The most distinctive residue of this site is an arginine, a positive charge on a strand whose neighbors are mostly small or neutral. It belongs to a lipoyl-binding domain-containing protein from Rikenellaceae, and the binder is an antibody Fv. Every structure and every binding effect described here is calculated; none has been measured.

Target sequence: MAEKQYDILETMHGCFQTTFSKKHLARKPWEPENPNHIKSNIPGTIVEVCVKEGQQVKAGDILIVFKAMKMNNNIRAAKDGKVLKIDVKEGDNVPNHTVMIEME

Starting design, heavy and light variable domains: VH: QVQLVQSGAEVKKPGASVKVSCKASGYTFSNYLIHWVRQAPGQGLEWMGTILPILGSTNYAQKFQGRVSMTRDTSTSTVYMELSSLRYEDTAVYYCARRDAYYTSNVLWDESIKLSYWGQGTLVTVSS VL: QSVLTQPASVSGSPGQSITISCTGTSSDVGRFDYVSWYQQHPGKAPKLMIYEVSKRASGVSSRFSGSKSGNTASLTISGLQAEDEADYYCFSDGSSSGFVFGGGTKLTVL

Here is the predicted structure of the unmutated complex.
């Protein structure tokens, strides 16, 4: 399970290598992720927060414009939901595995 | 090598439904967004919706809400688009396309809006 | 409900440059640098030409370039050739709830 996710990240051109730096023994899954937490998967900077707390979003909607490795990237909702809490602000430098948005 | 291979052409009567398949290969099927786009004869491209196979989550264009259903079968790496209550105006070529947005760690990571890989298209003709 | 407006047709002679516009709003084309352009020859699936406003897809000739000013993205084809005759579509976020293609532009090379 964790090995499958890790392999996917490696074949996706390097930016995913940093997401699992805390993974214990590579064979043991890190703590189960909260599926409602939107986390950074590499270090970067919050360029724009494109939603507000309480906002309804659909799968594919832009949540955050995130700058990493000299490129702006869109962080998008993976499913329909409502934004519960926004834990970052524009200009923040965030390390890997930072909770940025909590979904309901 | 990424490939999207669609089911063959179909002829349907008004009021019927059609289900078009799109079989993916050459990449990790579950993690990439798939778009459905149609093109009526002599007309432009029209976005219908998206599906993210790992979650089964969908987003449909308002025009098709209530008539379109997008599903997937991860064991066969196939997505489906079903359009119901067909009208003559639904005669079109239906395309699937893979978006270079991918899922990891509860996040869709999207470097750009680009549809790099397209299926060959499926002609659906609605006639009496 | 968002619409990206393109001219219905443009034409040019071999060797000339032409520009195809794609006008949206401040909430789609104007807000993000996420405009892409697709070329479609008759009977073929669309082919990605330009993404992120101005970046060429792999294998696309440097004769194709893209730009944006305000709410209008532009595709420019220099040194026009017969094989450039095709339909061209822009594609962008249409709003927080979807994506949208432009209406398409038929390029004729005379």
């Amino acid at each position: 399970m964790a090995e499958k996710q890790y392999d996917i990240l490696e074949t996706m051109h390097g930016c995913f290598q940093t997401t699992f730096s805390k993974k214990h023994l590579a064979r043991k899954p890190w703590e189960p992720e909260n599926p409602n937490h939107i986390k950074s998967n590499i270090p970067g900077t919050i360029v724009e927060v494109c939603v507000k707390e309480g906002q309804q979003v659909k799968a594919g909607d832009i949540l955050i414009v995130f700058k990493a490795m000299k490129m702006n990237n869109n962080i998008r909702a993976a499913k329909d939901g409502k934004v519960l809490k926004i834990d970052v602000k524009e200009g923040d430098n965030v390390p890997n595995h930072t909770v940025m948005i909590e979904m309901e | 090598q990424v490939q999207l291979v669609q089911s063959g052409a179909e002829v349907k009567k008004p009021g019927a439904s059609v289900k078009v398949s799109c079989k993916a290969s050459g990449y990790t099927f579950s993690n990439y967004l798939i778009h459905w786009v149609r093109q009526a004869p002599g007309q432009g491209l029209e976005w219908m919706g998206t599906i993210l196979p790992i979650l089964g989550s969908t987003n449909y264009a308002q025009k098709f809400q209530g008539r379109v259903s997008m599903t997937r079968d991860t064991s066969t790496s196939t997505v489906y688009m079903e359009l119901s209550s067909l009208r003559y105006e639904d005669t079109a070529v239906y395309y699937c396309a893979r978006r270079d947005a991918y899922y990891t760690s509860n996040v869709l990571w999207d470097e750009s809006i680009k549809l790099s890989y397209w299926g060959q298209g499926t002609l659906v003709t609605v006639s009496s | 409900q968002s619409v990206l407006t393109q001219p219905a047709s443009v034409s040019g002679s071999p060797g000339q440059s032409i520009t195809i516009s794609c006008t949206g709003t401040s909430s789609d084309v104007g807000r993000f640098d996420y405009v892409s352009w697709y070329q479609q020859h008759p009977g073929k699936a669309p082919k990605l030409m330009i993404y992120e406003v101005s970046k060429r897809a792999s294998g696309v000739s440097s004769r194709f370039s893209g730009s944006k000013s305000g709410n209008t993205a532009s595709l420019t084809i220099s040194g026009l050739q017969a094989e450039d005759e095709a339909d061209y579509y822009c594609f962008s976020d249409g709003s927080s709830s979807g994506f949208v293609f432009g209406g398409g532009t038929k390029l004729t090379v005379l």

Numbering runs sequentially along each chain and follows no antibody scheme. In the starting model, target Arg76 forms salt bridges with heavy-chain Asp110 and light-chain Asp93, and light-chain Phe99 packs on it. Heavy-chain Arg99 also sits close by, with the same charge as Arg76. Around this center, CDR-H2 leucines 52 and 55 cover target Ala78, CDR-H3 runs along the strand from Asn73 to Arg76, and light-chain Arg31 pairs with target Glu48. In what follows, the parent is the running best design, and each variant is compared with it.

### Heavy-chain Asp100Asn/Thr104Gln/Leu108Ile/Trp109Ile

All four mutations lie in CDR-H3 of the starting design, the first parent. Asp100 has no steady target contact and Thr104 only grazes target Asn41. Leu108 packs on Arg76 and Ala78 and pairs backbone to backbone with Arg76, while Trp109 covers Asn41, Ile42, Phe66, Asn73 and Ile75. The variant outperforms the parent in silico by a large margin and becomes the new parent. Ile108 keeps its predecessor's contacts, but Ile109 touches the target only lightly, and heavy-chain Asn106 loses a hydrogen bond to the backbone of His37. The contacts therefore do not explain the gain, and the four mutations cannot be separated.

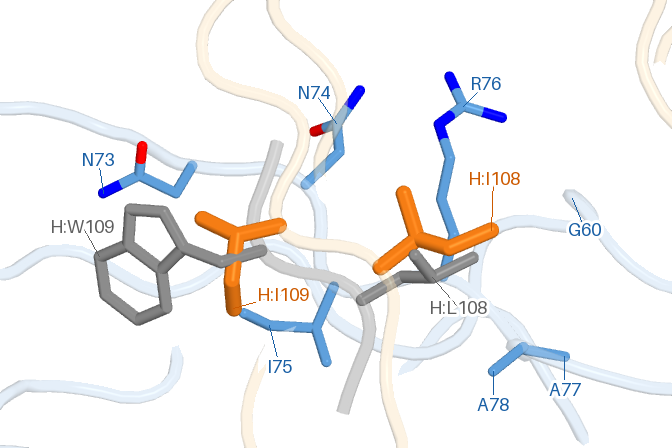
Close-up of heavy-chain Leu108Ile/Trp109Ile, with old side chains gray, new ones orange, and target residues including Asn73, Ile75, Arg76 and Ala78 blue. Each close-up shows one of several predicted models, with close polar atoms joined by dashes; some don't hold up in repeat predictions, and the text doesn't count them.

### Heavy-chain Leu55Met/Tyr103Phe/Ser105Asp with light-chain Tyr34Glu

In the parent, Leu55 and Tyr103 both pack on target Ala78, Ser105 hydrogen-bonds to Asn41, and light-chain Tyr34 packs on Asn74. The variant comes out behind in the prediction, and the parent stays. Met55 and Phe103 still cover Ala78, with Met55 reaching Lys79 as well, but Asp105 and Glu34 make only slight contact with Asn41 and Asn74. The weakened polar and aromatic contacts may account for the loss, though no single mutation can be blamed.

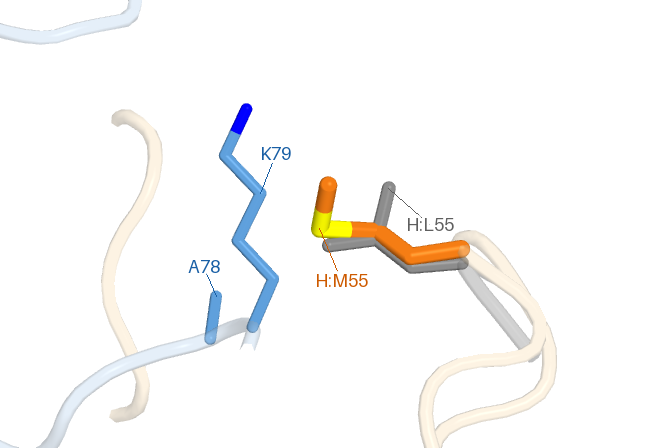
Close-up of heavy-chain Leu55Met beside target Ala78 and Lys79.

### Heavy-chain Leu55Phe/Asn59Trp

Both positions are in CDR-H2. Leu55 packs on Ala78; Asn59 packs on target Lys58 and hydrogen-bonds to the backbone of target Ala59. The predicted effect is strongly negative, and the parent is kept. Phe55 now only brushes Ala78, Trp59 only skims Ala59 and Asp61, and neighboring Ser57 no longer packs on Lys79. A likely reason is that two bulky rings fit poorly where smaller side chains sat, and tryptophan does not replace the lost hydrogen bond.

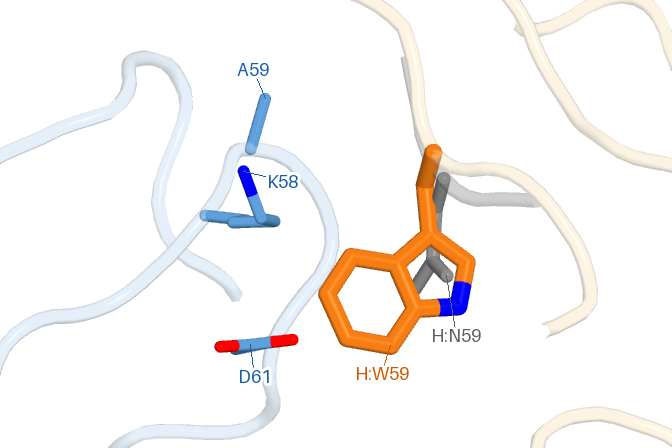
Close-up of heavy-chain Asn59Trp near target Lys58, Ala59 and Asp61, with the old binder laid onto the new pose.

### Heavy-chain Leu52Ile

Leu52, also in CDR-H2, packs on target Ala78. This mutation moves a branch of the side chain while keeping its size and greasy character. The variant underperforms the parent in silico, by a clear but not large margin, so Leu52 remains. Ile52 still packs on Ala78, and the listed contacts give no reason for the loss. A small difference in shape is possible, but that is a guess.

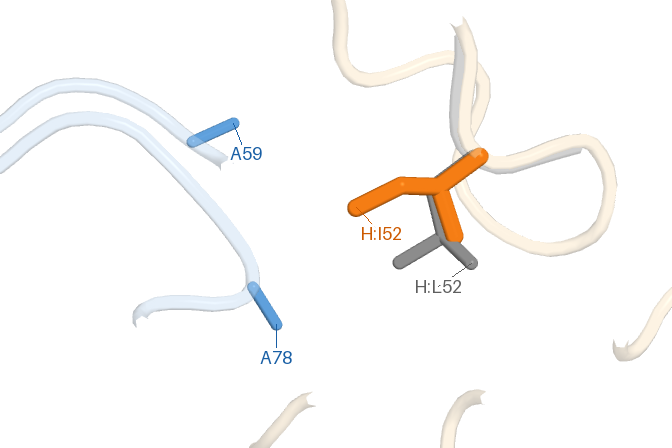
Close-up of heavy-chain Leu52Ile near target Ala59 and Ala78.

### Heavy-chain Ser116Ala

Ser116 lies near the end of CDR-H3 and has no steady contact with the target. Removing its hydroxyl group leaves the prediction essentially level with the parent, which is retained. Ala116 makes no steady contact either, so a neutral result is what one would expect from a side chain outside the interface.

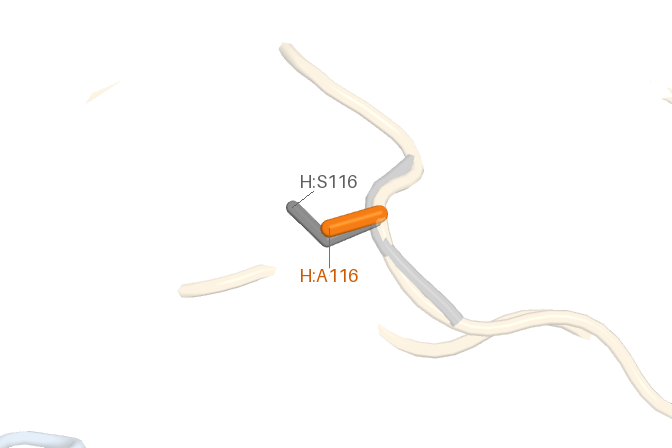
Close-up of heavy-chain Ser116Ala, with the old binder laid onto the new pose and no target residue close enough to be drawn.

### Heavy-chain Leu52Gly with light-chain Phe32Tyr

Leu52 supplies a hydrophobic contact to Ala78, and light-chain Phe32, in CDR-L1, packs on target Glu48 and Val65. One mutation strips away a side chain; the other adds a hydroxyl group to a ring. The variant falls far behind in the prediction, leaving the parent in place. Its modelled pose is too uncertain for new contacts to be read. Glycine cannot offer the leucine's greasy surface, which probably hurts, but the share due to Tyr32 is unknown.

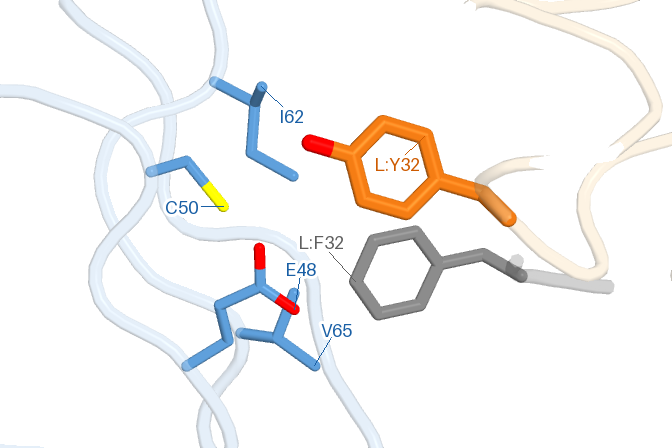
Close-up of light-chain Phe32Tyr near target Glu48, Ile62 and Val65, with the variant laid onto the earlier design's pose.

### Heavy-chain Leu52Glu

Here the same leucine over Ala78 gives way to an acidic side chain, with no other mutation. The predicted effect is negative and large, and the parent is unchanged. Glu52 has no steady target contact. Two contacts elsewhere also vanish: heavy-chain Ser57 on Lys79 and light-chain Phe99 on Arg76. Placing a charge against a small nonpolar residue is the likely fault.

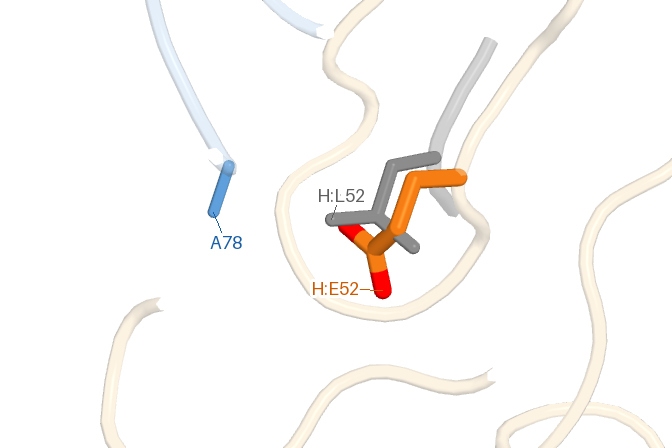
Close-up of heavy-chain Leu52Glu near target Ala78.

### Heavy-chain Asn106Asp/Ile108Ala

Asn106 hydrogen-bonds through its side chain to the backbone of target Pro35. Ile108 packs on Arg76 and Ala78 while its backbone pairs with Arg76. The variant underperforms badly in silico, and the parent carries on. No reliable interface emerges from the model, so the fate of these contacts is unclear. Alanine offers less hydrophobic surface than isoleucine, which may contribute, but the new charge at 106 is not tested separately.

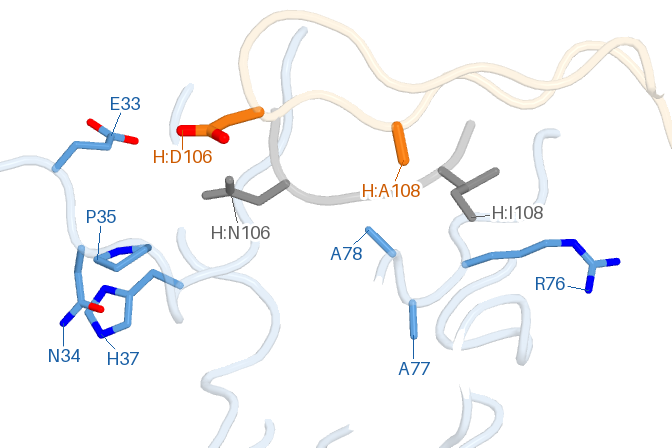
Close-up of heavy-chain Asn106Asp/Ile108Ala near target Pro35, His37, Arg76 and Ala78, with the variant laid onto the earlier design's pose.

### Light-chain Arg31Val

Arg31, in CDR-L1, forms a salt bridge with target Glu48. Valine is shorter and uncharged. The variant comes out behind the parent, plainly though not drastically, and Arg31 is kept. Val31 makes only faint contact with Glu48, while heavy-chain Ile108 gains packing on target Ala77. The lost charge pairing is the likely reason, and the extra packing does not make up for it in the prediction.

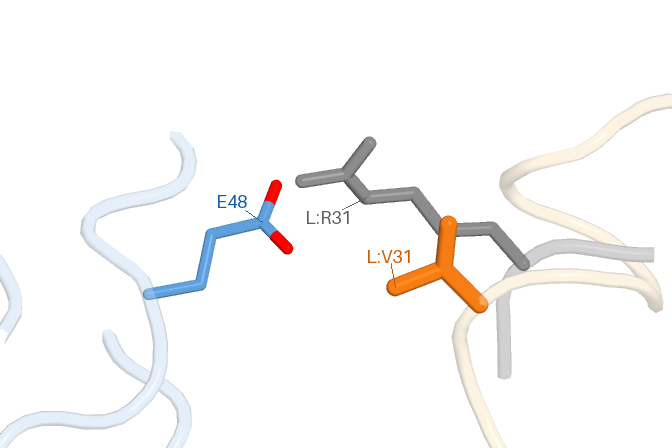
Close-up of light-chain Arg31Val near target Glu48.

### Heavy-chain Ile108Asn

This single mutation puts a polar amide where Ile108 packs on Arg76 and Ala78. The predicted effect is negative by a wide margin, and the parent stays. The model settles on no dependable pose, so whether the backbone pairing with Arg76 survives cannot be said. Because nothing else changes, the loss belongs to this position; the likely cause is that asparagine is a poor substitute for a hydrophobic side chain.

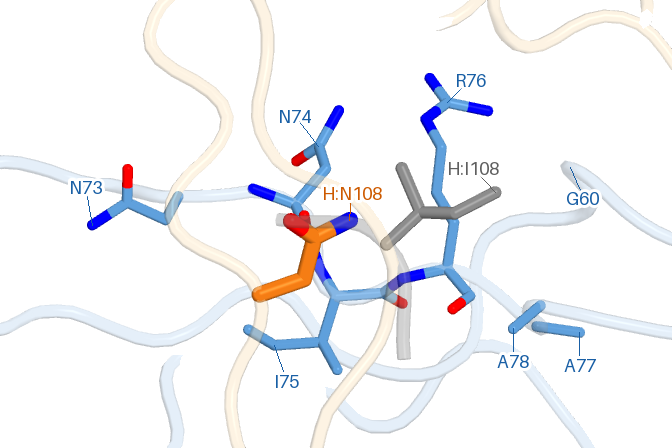
Close-up of heavy-chain Ile108Asn near target Ile75, Arg76 and Ala78, with the variant laid onto the earlier design's pose.

### Heavy-chain Tyr103Ile

Tyr103 lays its side chain on target Ala78 from CDR-H3. Isoleucine is still hydrophobic but has no ring and no hydroxyl group. The variant trails the parent by a large margin in the prediction, and Tyr103 is retained. Its interface cannot be modelled with confidence. Loss of the flat aromatic surface is a reasonable explanation, and hydrophobicity alone does not seem to be enough here.

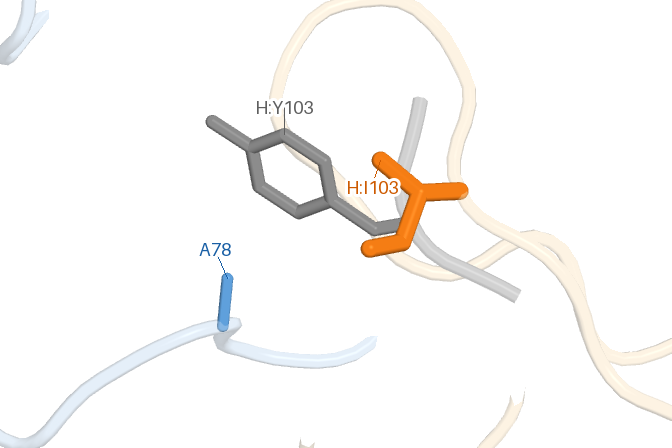
Close-up of heavy-chain Tyr103Ile near target Ala78, with the variant laid onto the earlier design's pose.

### Heavy-chain Leu55Lys with light-chain Arg31Ser

Leu55 packs on Ala78 and light-chain Arg31 pairs with Glu48. The pair of mutations brings a positive charge to the first position and removes one from the second. In silico the variant underperforms heavily, and the parent is not replaced. The new contacts remain unresolved. Loss of the salt bridge probably contributes, as serine carries no charge, but Lys55, which arrives near target Lys79, may matter too.

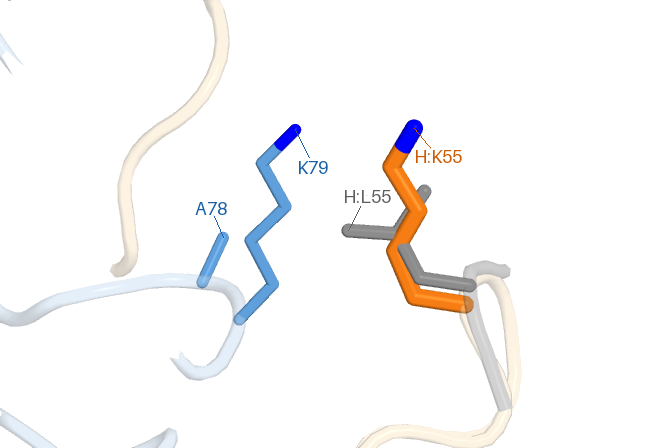
Close-up of heavy-chain Leu55Lys near target Ala78 and Lys79.

### Heavy-chain Leu55Pro/Glu111Ile with light-chain Tyr34Glu/Asp93Thr

Leu55 packs on Ala78, and Glu111 lightly touches Met71, Asn72 and Asn73. On the light chain, Tyr34 packs on Asn74 and Asp93 forms a salt bridge with Arg76. The variant ends far behind the parent, which continues unchanged. With no trustworthy pose, the new contacts cannot be described. Threonine cannot replace the aspartate's charge opposite Arg76, a probable weakness, but four simultaneous mutations prevent any finer assignment.

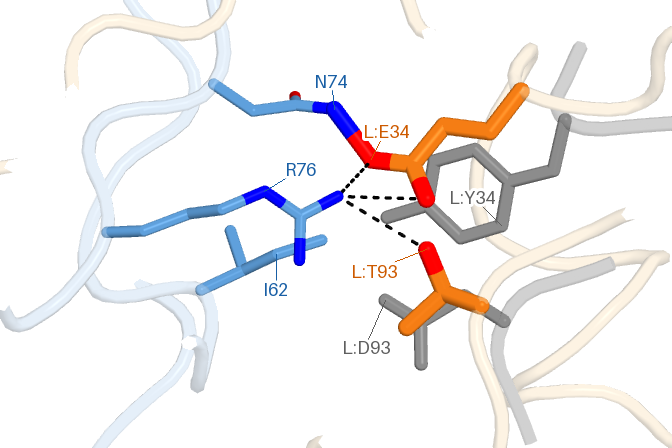
Close-up of light-chain Tyr34Glu/Asp93Thr near target Ile62, Asn74 and Arg76.

### Heavy-chain Asp110Phe with light-chain Phe99Gly

Both parent residues serve Arg76. Asp110 forms a salt bridge with it, packs on it and on Asn74, and pairs backbone to backbone with Asn74; Phe99, in CDR-L3, packs on the arginine. The predicted effect is strongly negative, so both residues remain. The model gives no clear view of the altered interface. The variant removes an acid and an aromatic ring from around one cation, a plausible cause, though the two losses are not separated.

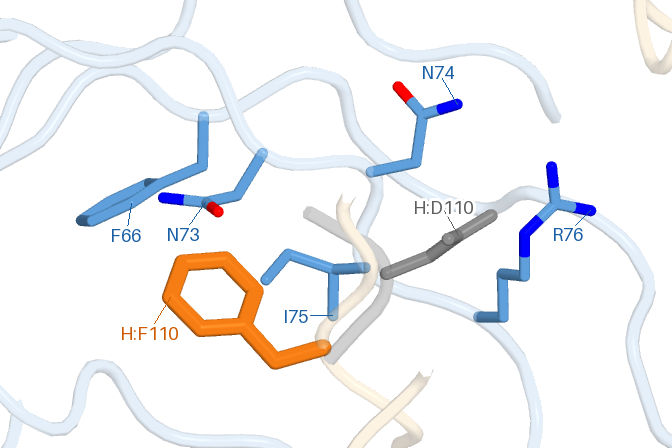
Close-up of heavy-chain Asp110Phe near target Asn74, Ile75 and Arg76, with the variant laid onto the earlier design's pose.

### Heavy-chain Ser105Asn/Val107Pro/Ile108Arg with light-chain Phe32Met

Ser105 hydrogen-bonds to Asn41, Val107 packs on target Ile38 and Ile75, Ile108 packs on Arg76 and Ala78, and light-chain Phe32 packs on Glu48 and Val65. The variant comes out far behind in the prediction, and the parent holds. Its binding pose is left undefined. Arg108 would bring a positive charge toward Arg76, which probably disfavors binding, but the other three mutations may share the blame.

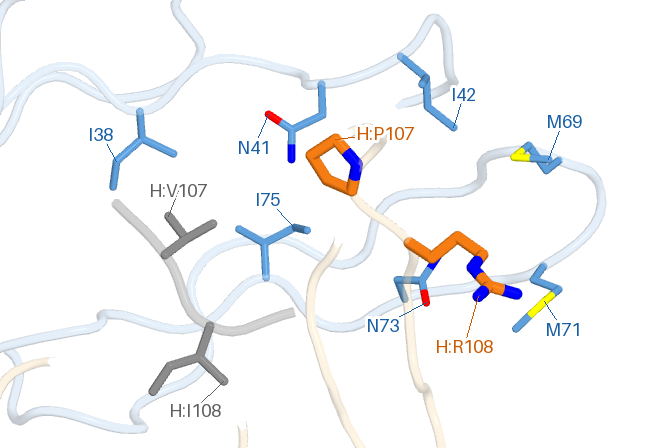
Close-up of heavy-chain Val107Pro/Ile108Arg near target Ile38, Asn73 and Ile75, with the variant laid onto the earlier design's pose.

### Light-chain Ser95Lys

Ser95, in CDR-L3, makes no steady contact with the target. Lysine is much longer and adds a positive charge. The variant outperforms the parent in silico by a clear margin, and Lys95 is carried forward in a new parent. The longer side chain now packs on target Ile62. Its hydrocarbon portion probably supplies a contact that serine is too short to make.

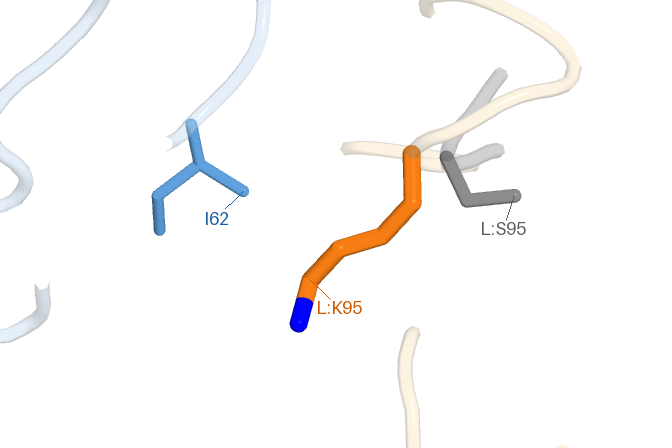
Close-up of light-chain Ser95Lys near target Ile62.

### Heavy-chain Arg99Ser/Lys114Tyr

Arg99 sits near target Arg76, like charge facing like, while Lys114 has no steady target contact. Both are in CDR-H3, and both mutations remove a positive charge. The variant comes out clearly ahead in the prediction and replaces the parent. Neither new side chain touches the target steadily, but Asn106 regains its hydrogen bond to the backbone of His37, Asp110 hydrogen-bonds to Asn74, and heavy-chain Ile113 packs on Arg76. Relief of repulsion at Arg76 is a likely reason, though the role of Tyr114 is not isolated.

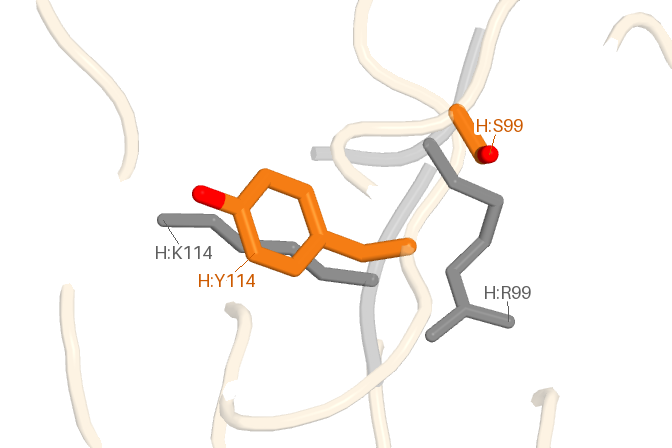
Close-up of heavy-chain Arg99Ser/Lys114Tyr, with no target residue close enough to be drawn.

### The final design

The last variant is the overall best. It carries seven mutations, six in CDR-H3 and one in CDR-L3, and is predicted to outperform the starting design by a large margin.

Final design, heavy and light variable domains: VH: QVQLVQSGAEVKKPGASVKVSCKASGYTFSNYLIHWVRQAPGQGLEWMGTILPILGSTNYAQKFQGRVSMTRDTSTSTVYMELSSLRYEDTAVYYCARSNAYYQSNVIIDESIYLSYWGQGTLVTVSS VL: QSVLTQPASVSGSPGQSITISCTGTSSDVGRFDYVSWYQQHPGKAPKLMIYEVSKRASGVSSRFSGSKSGNTASLTISGLQAEDEADYYCFSDGKSSGFVFGGGTKLTVL

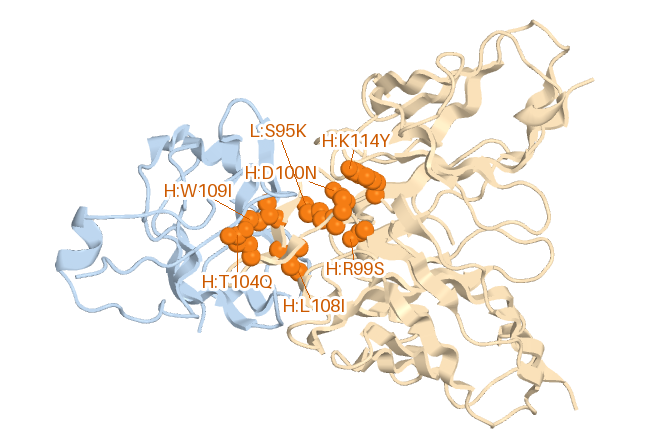
The whole final complex, with the target pale blue, the binder pale orange, and the side chains that differ from the start shown as orange spheres.

### What this target wants from a binder

The predictions favor a binder built around target Arg76. Acids at heavy-chain 110 and light-chain 93 and an aromatic ring at light-chain 99 suit it, although these positions are tested only in combinations. Extra positive charge nearby is best avoided, as the gain with Arg99Ser suggests but does not prove.

Over Ala78, heavy-chain 52 favors leucine: isoleucine, though similar, does worse, and glutamate much worse. Position 103 favors tyrosine over isoleucine; phenylalanine keeps the contact but is tried only among other changes. Position 108 needs a hydrophobic side chain, and asparagine there is very costly. Leucine at 55 is the safer choice, but every alternative comes with other mutations.

At the edges, light-chain 31 favors arginine to pair with Glu48, and light-chain 95 gains from a lysine long enough to reach Ile62. Heavy-chain 59 appears to suit a modest polar residue better than a bulky ring, again with some doubt. Heavy-chain 116, away from the target, tolerates the loss of its hydroxyl group.